Scientist: A lysine on a target helix, paired with aspartates from a binder loop, stands out at this site. The target is a 4Fe-4S Mo/W bis-MGD-type domain-containing protein from Bacillota, and every mutation is in its 71-residue minibinder.

Target sequence: MTCIVCPNGCRLTVTGTGENIQVEGALCKKGIDFAVNELTRPMRSLTSTVRTVFPDMPRLPVKTRGEIPKGNMLDAMKIIRRALVTERLKTGDVVIKDVFGTDIVATATM

Starting binder: GEDDEVIEDFIIVIENDGDISEDQKKAYIKMIKSKRGRRRLKKAYRKAEKKGLSSEAIYEIIIAVLKMLLS

In silico complex, binder last:
Amino acid sequence: MTCIVCPNGCRLTVTGTGENIQVEGALCKKGIDFAVNELTRPMRSLTSTVRTVFPDMPRLPVKTRGEIPKGNMLDAMKIIRRALVTERLKTGDVVIKDVFGTDIVATATM
Amino acid sequence: GEDDEVIEDFIIVIENDGDISEDQKKAYIKMIKSKRGRRRLKKAYRKAEKKGLSSEAIYEIIIAVLKMLLS
């Protein structure tokens, strides 16, 4: 794989799994960290807000019901930022369906 | 603008990043909110986006820039 952390573009060779991961070709620790993240695919939850049409609650708090890949967190934020709630919702209601493998649900009732 | 929205996205993602200690999160967010940090992060983001880098790669670059600014 090619490291994209810096302009050098180091060619990395990764062997092993779990605790025995070895990274070859890295000129710096940042290349090693990049390779490990590509192999482990960590999952995260996300808590944010979504815009609404309602003056009494202009932003509705939301969270992921499950988890999403860490590498998709910024992509998920773009989707959340563009969304608009046009109907009254209650805690647990789906606000956005199927965002990187999970629904985004309301965490407050409006 | 759109660049300000991206800065807010970085803050939210960092807040939700379980791999970053709470002390480090505070330092990163303080830097992101500073004039110098905001300018440097917008520049790094625009360059990475122009190259067509994935959101994962962009995030790692942003973290690297924050580490450099705080060093």
């Amino acid at each position: 794989m090619t490291c994209i952390v810096c302009p050098n573009g180091c060619r990395l060779t990764v062997t092993g799994t779990g605790e025995n991961i070895q990274v070859e070709g890295a000129l710096c620790k940042k290349g090693i960290d990049f390779a490990v993240n590509e192999l482990t695919r960590p999952m995260r939850s996300l808590t944010s807000t979504v815009r609404t049409v309602f003056p009494d609650m202009p932003r509705l708090p939301v969270k992921t019901r499950g988890e999403i890949p860490k590498g998709n967190m910024l992509d998920a934020m773009k989707i959340i930022r563009r969304a608009l709630v046009t109907e009254r919702l209650k805690t647990g209601d789906v606000v956005i369906k199927d965002v990187f493998g999970t629904d985004i649900v309301a965490t407050a009732t409006m | 603008g759109e660049d300000d929205e991206v800065i807010e996205d970085f803050i939210i993602v960092i807040e939700n990043d379980g791999d970053i200690s709470e002390d480090q999160k505070k330092a990163y967010i303080k830097m992101i909110k500073s004039k110098r940090g905001r300018r440097r992060l917008k520049k790094a983001y625009r360059k990475a986006e122009k190259k067509g880098l994935s959101s994962e790669a962009i995030y790692e670059i942003i973290i690297a820039v924050l580490k450099m600014l705080l060093s």

Colleague: That is target Lys70, beside a hydrophobic patch of Met73, Leu74 and Met77. All structures and outcomes here are computed predictions, not measurements.

Scientist: The start is our baseline until something beats it. What's the likely effect of p.Asp17Asn + p.Tyr59Ile + p.Glu60Arg?

Colleague: Likely a large loss in binding. Binder Asp17 forms a salt bridge with target Lys70, while the other mutated positions only graze the target. The variant has no reliable placement, so blaming the lost charge is an inference.

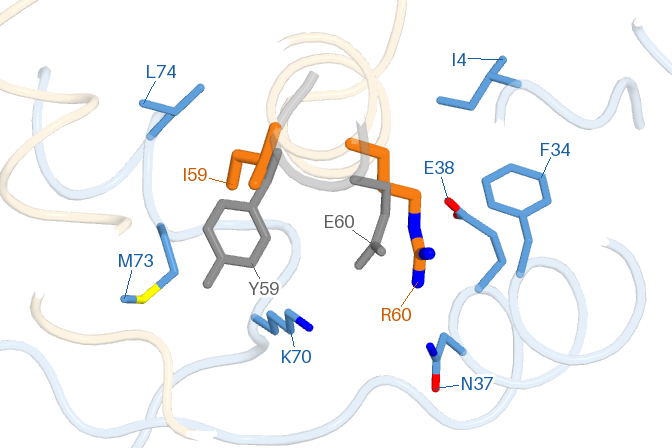
Binder p.Tyr59Ile + p.Glu60Arg, old side chains gray and new orange, with target Asn37, Lys70 and Leu74 in blue. In every panel, a dashed line is a polar contact in that particular model; the description keeps to bonds found in a majority of the models.

Scientist: True or false: p.Ser55Pro + p.Ile58Val + p.Tyr59Phe would boost predicted affinity.

Colleague: False; predicted affinity drops sharply, with no convincing pose. In the baseline, binder Ser55 hydrogen-bonds to target Asp75, and binder Ile58 and Tyr59 brush target Leu74. Proline cannot donate that bond, though any of the mutations could be responsible.

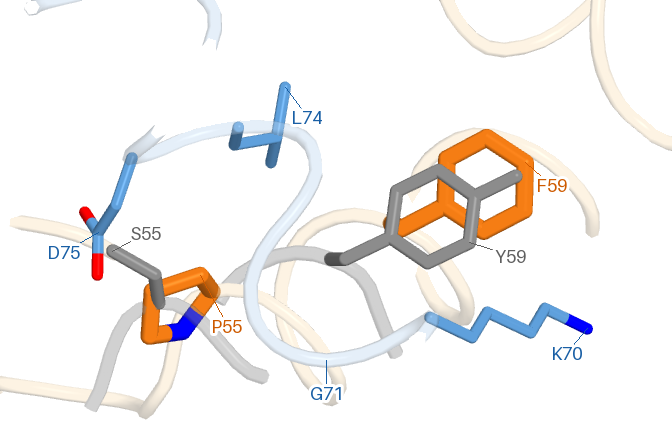
Binder p.Ser55Pro + p.Tyr59Phe with target Lys70, Leu74 and Asp75.

Scientist: Is p.Ser55Asn + p.Ala57Val + p.Ile61Leu deleterious to modelled binding?

Colleague: No, it is predicted to be neutral. Asparagine keeps the hydrogen bond to target Asp75 and rests against Leu74 and Lys78, while valine reaches target Ile4. Binder position 61 stays off the interface. The added contacts bring no clear gain, so the baseline stands.

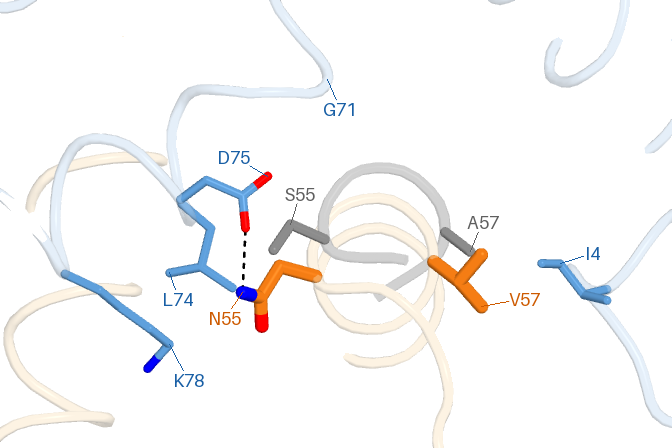
Binder p.Ser55Asn + p.Ala57Val with target Ile4, Asp75 and Lys78.

Scientist: Might p.Asp9Glu + p.Val13Ala + p.Tyr59Trp be expected to bind more poorly?

Colleague: Yes, much poorer binding is expected, and its position is uncertain. Binder Val13 normally sits against target Met73 and Leu74, and binder Asp9 pairs with target Arg81. Alanine may underfill the hydrophobic patch, or the larger glutamate and tryptophan may fit badly.

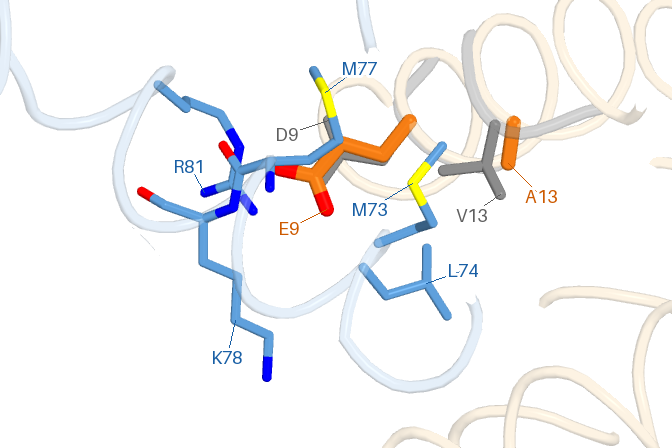
Binder p.Asp9Glu + p.Val13Ala, overlaid on the earlier pose, with target Met73, Leu74 and Arg81.

Scientist: Does p.Phe10Tyr + p.Ile12Leu + p.Asp19Arg enhance predicted binding?

Colleague: No, it greatly reduces predicted binding, leaving no dependable complex. Binder Phe10 and Ile12 cover target Leu74 and Met77 respectively in the baseline, and binder Asp19 bridges target Arg44 and Lys70. An arginine between those positive charges is a plausible culprit.

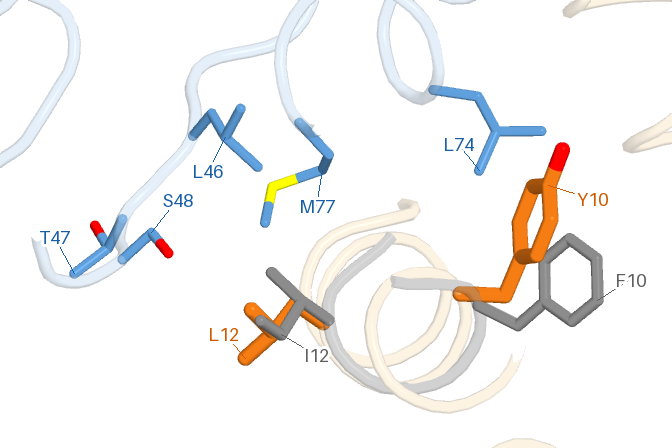
Binder p.Phe10Tyr + p.Ile12Leu, overlaid on the earlier pose, with target Leu74 and Met77.

Scientist: If we introduced p.Val13Ala + p.Ser55Ala + p.Glu56Leu, should we expect improvement?

Colleague: No, expect a steep decline. This shrinks binder Val13, removes the hydroxyl bonded to target Asp75 and replaces the glutamate lying against target Gly71. Neither variant with Ala13 settles into a clear pose, which suggests valine's bulk matters without proving it.

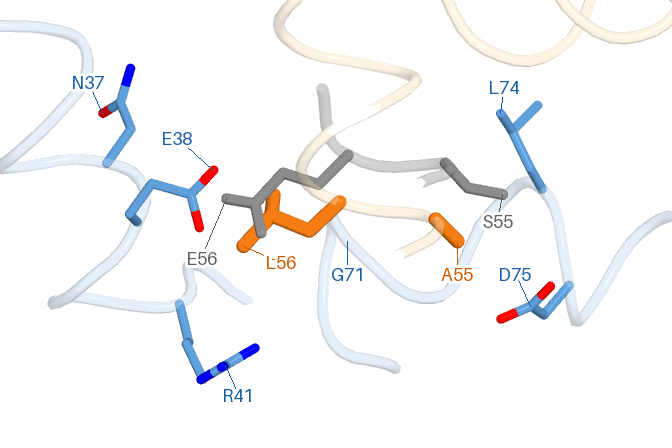
Binder p.Ser55Ala + p.Glu56Leu with target Arg41, Gly71 and Asp75.

Scientist: What's the likely effect of p.Asp9Thr + p.Asp17Pro + p.Tyr45Phe?

Colleague: Likely a large loss in binding, with no trustworthy arrangement. The acids that pair with target Arg81 and Lys70 disappear, and proline may distort the binder's loop. Binder Tyr45 only skims target Lys78, making it a weaker suspect.

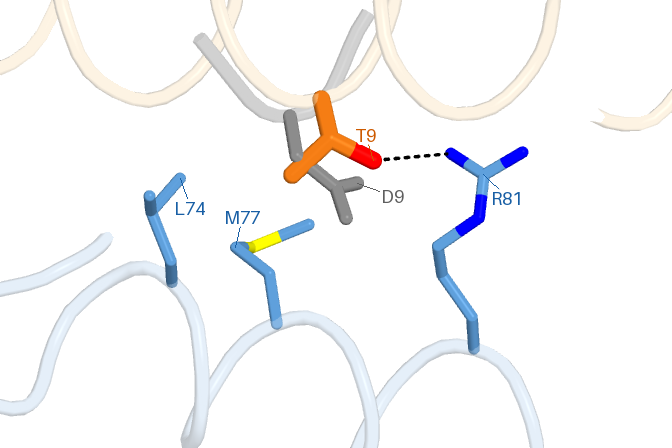
Binder p.Asp9Thr with target Leu74, Met77 and Arg81.

Scientist: True or false: p.Phe10Ile + p.Ile12Val + p.Gly18Asp would boost predicted affinity.

Colleague: True, predicted affinity goes up, and this becomes the baseline. Where glycine hardly reaches target Arg44, the new aspartate lies against it and forms a salt bridge. Valine keeps contact with target Met77, while isoleucine only grazes target Leu74. The charge pair is an appealing explanation, though its effect isn't isolated.

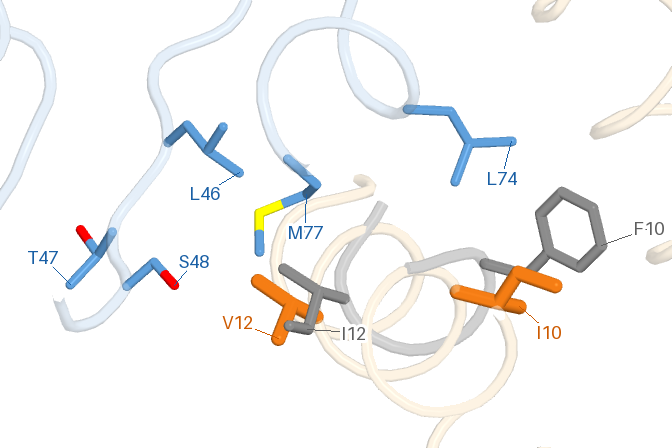
Binder p.Phe10Ile + p.Ile12Val with target Leu74 and Met77.

Scientist: Is p.Val12Ile + p.Glu15Gln + p.Ala57Glu deleterious to modelled binding?

Colleague: No, it is computed to be neutral, so the baseline stays. Isoleucine meets target Met77 as valine does, suggesting either serves, and the other new side chains make no lasting contact. A close approach of like charges, binder Glu56 and target Glu38, disappears without net benefit.

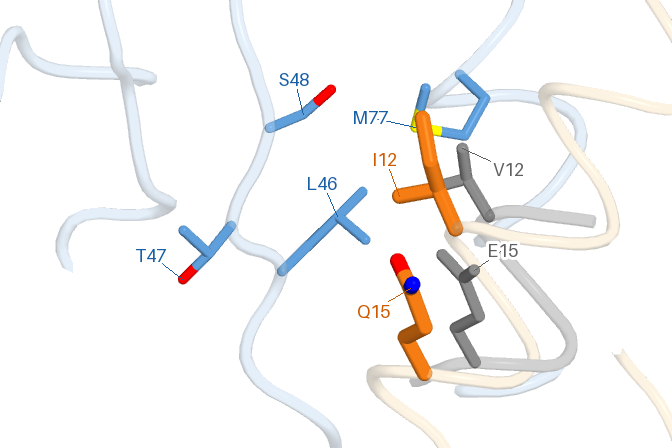
Binder p.Val12Ile + p.Glu15Gln with target Leu46, Thr47 and Met77.

Scientist: Might p.Glu5Trp + p.Asn16Phe + p.Asp18Gln be expected to bind more poorly?

Colleague: Yes, far poorer binding is expected. Phenylalanine still touches target Leu46 but loses asparagine's hydrogen bond to the target Thr47 backbone, and glutamine gives up the salt bridge to target Arg44. New hydrogen bonds, from binder Trp5 to target Arg81 through backbone and from binder Tyr45 to target Lys78, apparently cannot compensate.

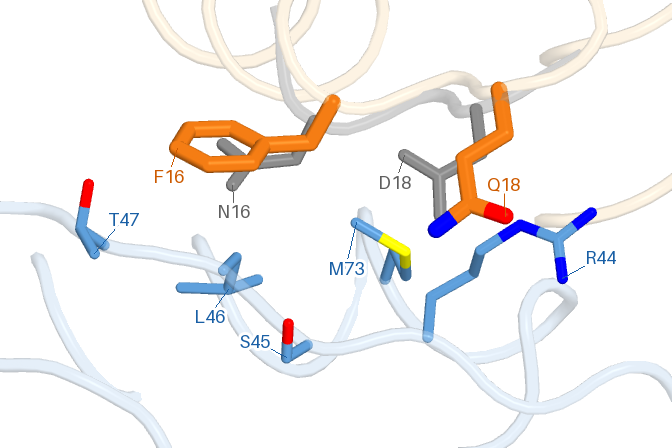
Binder p.Asn16Phe + p.Asp18Gln with target Arg44, Leu46 and Thr47.

Scientist: Does p.Lys33Asn + p.Glu60Lys + p.Lys67Ala enhance predicted binding?

Colleague: Yes, it enhances predicted binding and becomes the baseline. None of these positions holds a steady target contact before or after, so direct contacts don't explain it. Elsewhere, binder Asn16 now meets target Met73, and binder Ser55 gains packing with target Leu74 and a hydrogen bond to Lys78. Perhaps the binder seats a little differently.

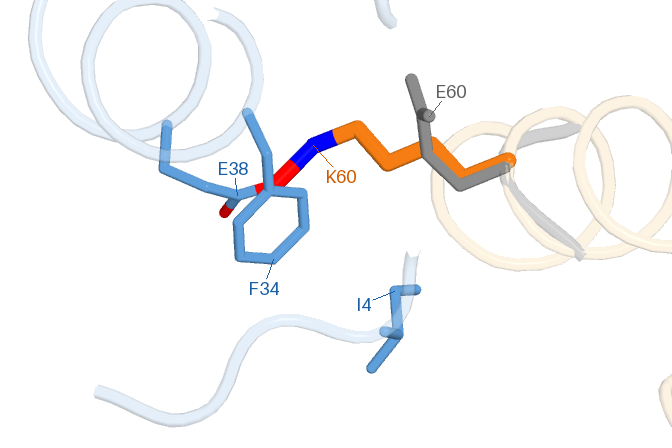
Binder p.Glu60Lys, the old binder overlaid on the new pose, with target Ile4, Phe34 and Glu38.

Scientist: If we introduced p.Asp9Glu + p.Glu56Gln + p.Ala64Glu, should we expect improvement?

Colleague: No, expect a large decline. Binder Glu9 keeps the bridge to target Arg81, and binder Glu64 adds one to target Lys30. But binder position 56 loses its bridge to target Arg41, and binder Ser55 its bond to target Lys78. Salt bridges here seem not to be interchangeable.

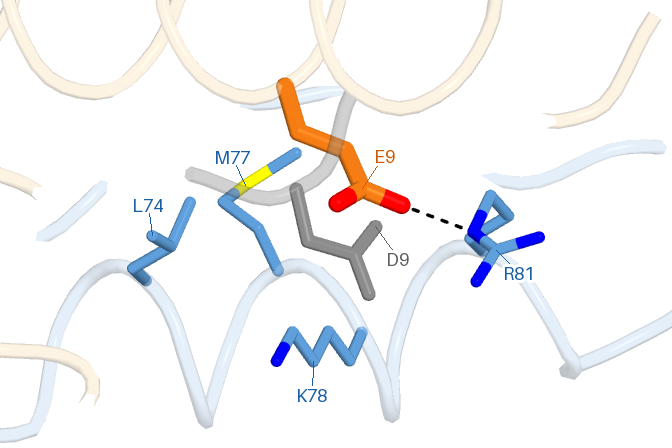
Binder p.Asp9Glu with target Met77, Lys78 and Arg81.

Scientist: What's the likely effect of p.Gln24Ala + p.Ile29Val + p.Lys60Glu?

Colleague: Likely a loss in binding. Binder positions 24 and 29 stay off the interface, and the restored glutamate just brushes target Asn37. Yet binder Asn16 loses its packing with target Met73, binder Asp18 its bridge to target Arg44, and binder Ser55 its bond to target Lys78. Lysine at position 60 may therefore help indirectly, though it hasn't changed alone.

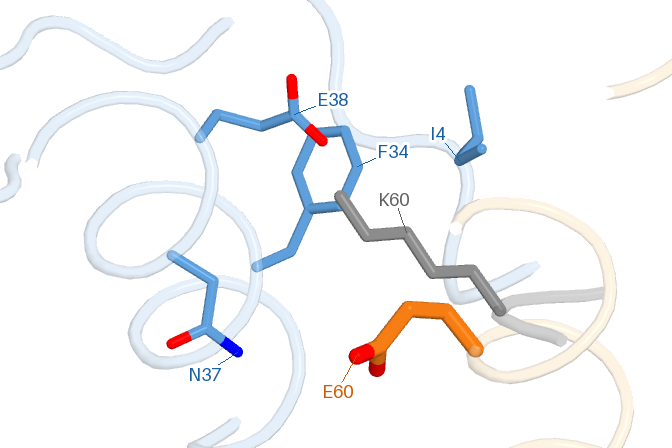
Binder p.Lys60Glu with target Phe34, Asn37 and Glu38.

Scientist: True or false: p.Glu5Lys + p.Tyr45Phe + p.Ser55Gly would boost predicted affinity.

Colleague: False; predicted affinity stays level, and we keep the baseline. Lysine touches target Arg81 without a salt bridge, phenylalanine loses a faint contact with target Lys78, and glycine drops the hydrogen bonds to target Asp75 and Lys78. Those interactions may be dispensable, or offset by binder Ile58 now resting on target Leu74.

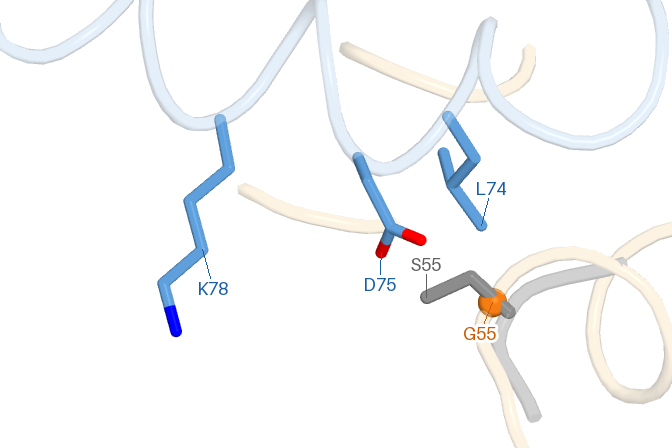
Binder p.Ser55Gly with target Leu74, Asp75 and Lys78.

Scientist: Is p.Val12Leu + p.Val13Met + p.Ser55Gln deleterious to modelled binding?

Colleague: Yes, it is predicted to be severely deleterious, with no credible pose. The baseline's valines fit against target Met73, Leu74 and Met77, and its serine against target Leu74. Every replacement is longer, so crowding along that helix is a reasonable guess.

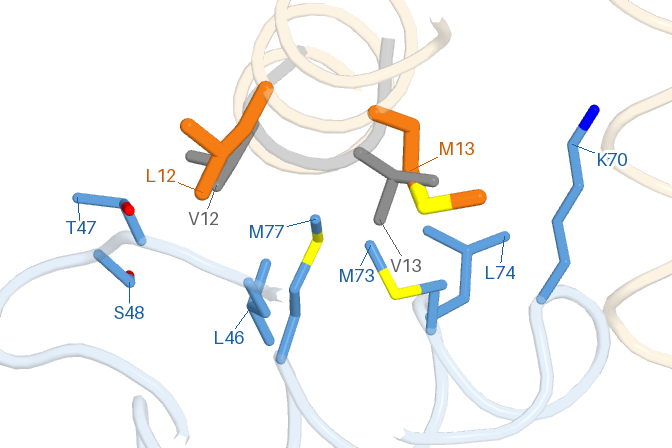
Binder p.Val12Leu + p.Val13Met with target Met73, Leu74 and Met77.

Scientist: Might p.Asp9Ser + p.Asp18Arg + p.Asp19Lys be expected to bind more poorly?

Colleague: Yes, much poorer binding is expected, and the complex is unresolved. These aspartates pair with target Arg81, Arg44 and Lys70 in the baseline. Serine removes a charge, while arginine and lysine probably turn the loop's attraction into repulsion.

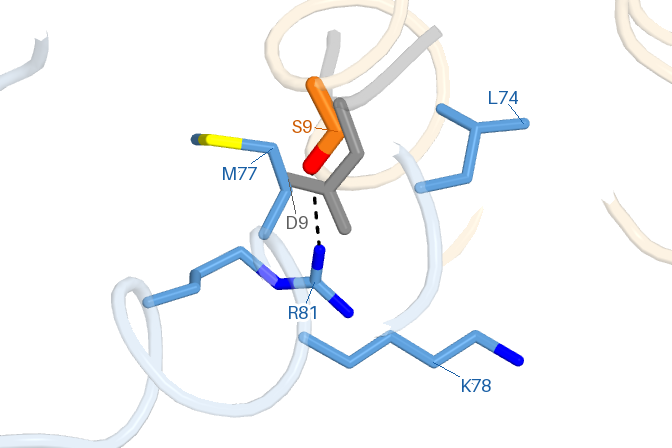
Binder p.Asp9Ser with target Met77, Lys78 and Arg81.

Scientist: Does p.Ile10Phe + p.Ala64Glu + p.Met68Glu enhance predicted binding?

Colleague: No, it sharply reduces predicted binding. Phenylalanine contacts target Leu74 as the baseline's isoleucine does, binder Glu64 skims target Val5 and Lys30, and binder Glu68 stays clear. Binder Asp9, Asn16 and Ser55 lose packing with target Arg81, Met73 and Leu74 respectively. The ring or the added acids may shift the fit.

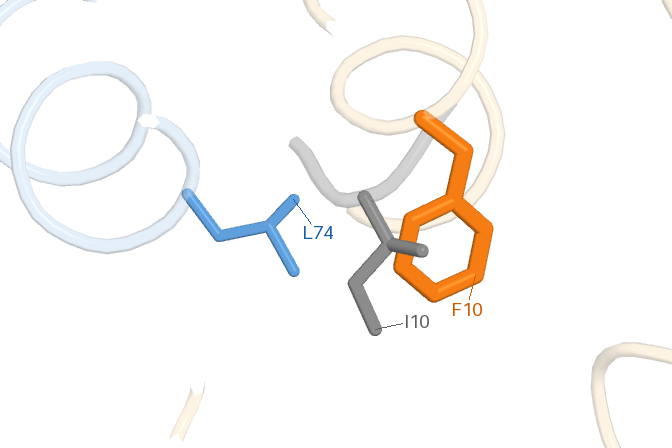
Binder p.Ile10Phe with target Leu74.

Scientist: Which design is best overall?

Colleague: The one carrying p.Phe10Ile + p.Ile12Val + p.Gly18Asp + p.Lys33Asn + p.Glu60Lys + p.Lys67Ala. It is predicted to be far better than the start, with a confidently modelled interface.

Its sequence: GEDDEVIEDIIVVIENDDDISEDQKKAYIKMINSKRGRRRLKKAYRKAEKKGLSSEAIYKIIIAVLAMLLS

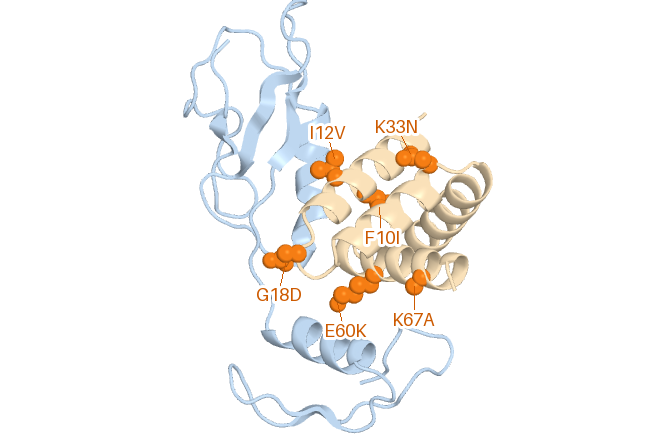
The whole final complex, target pale blue and binder pale orange, with side chains that differ from the start as orange spheres.

Scientist: So what does this target want from a binder?

Colleague: The predictions favor a compact hydrophobic center flanked by acids, though grouped mutations leave each position's role an inference. Binder Ile10, Val13 and valine or isoleucine at 12 cover target Met73, Leu74 and Met77. Binder Asp17, Asp18 and Asp19 engage target Arg44 and Lys70, while binder Asp9 and Glu56 pair with target Arg81 and Arg41. Binder Asn16 supplies an amide for the target Thr47 backbone.

Elsewhere on the binder, lysine seems preferable to glutamate at 60, and position 55 tolerates serine, asparagine or glycine. The predictions disfavor variants that neutralize or reverse the loop's charges, resize Val13, or place leucine at 12, phenylalanine at 16 or glutamate at 64.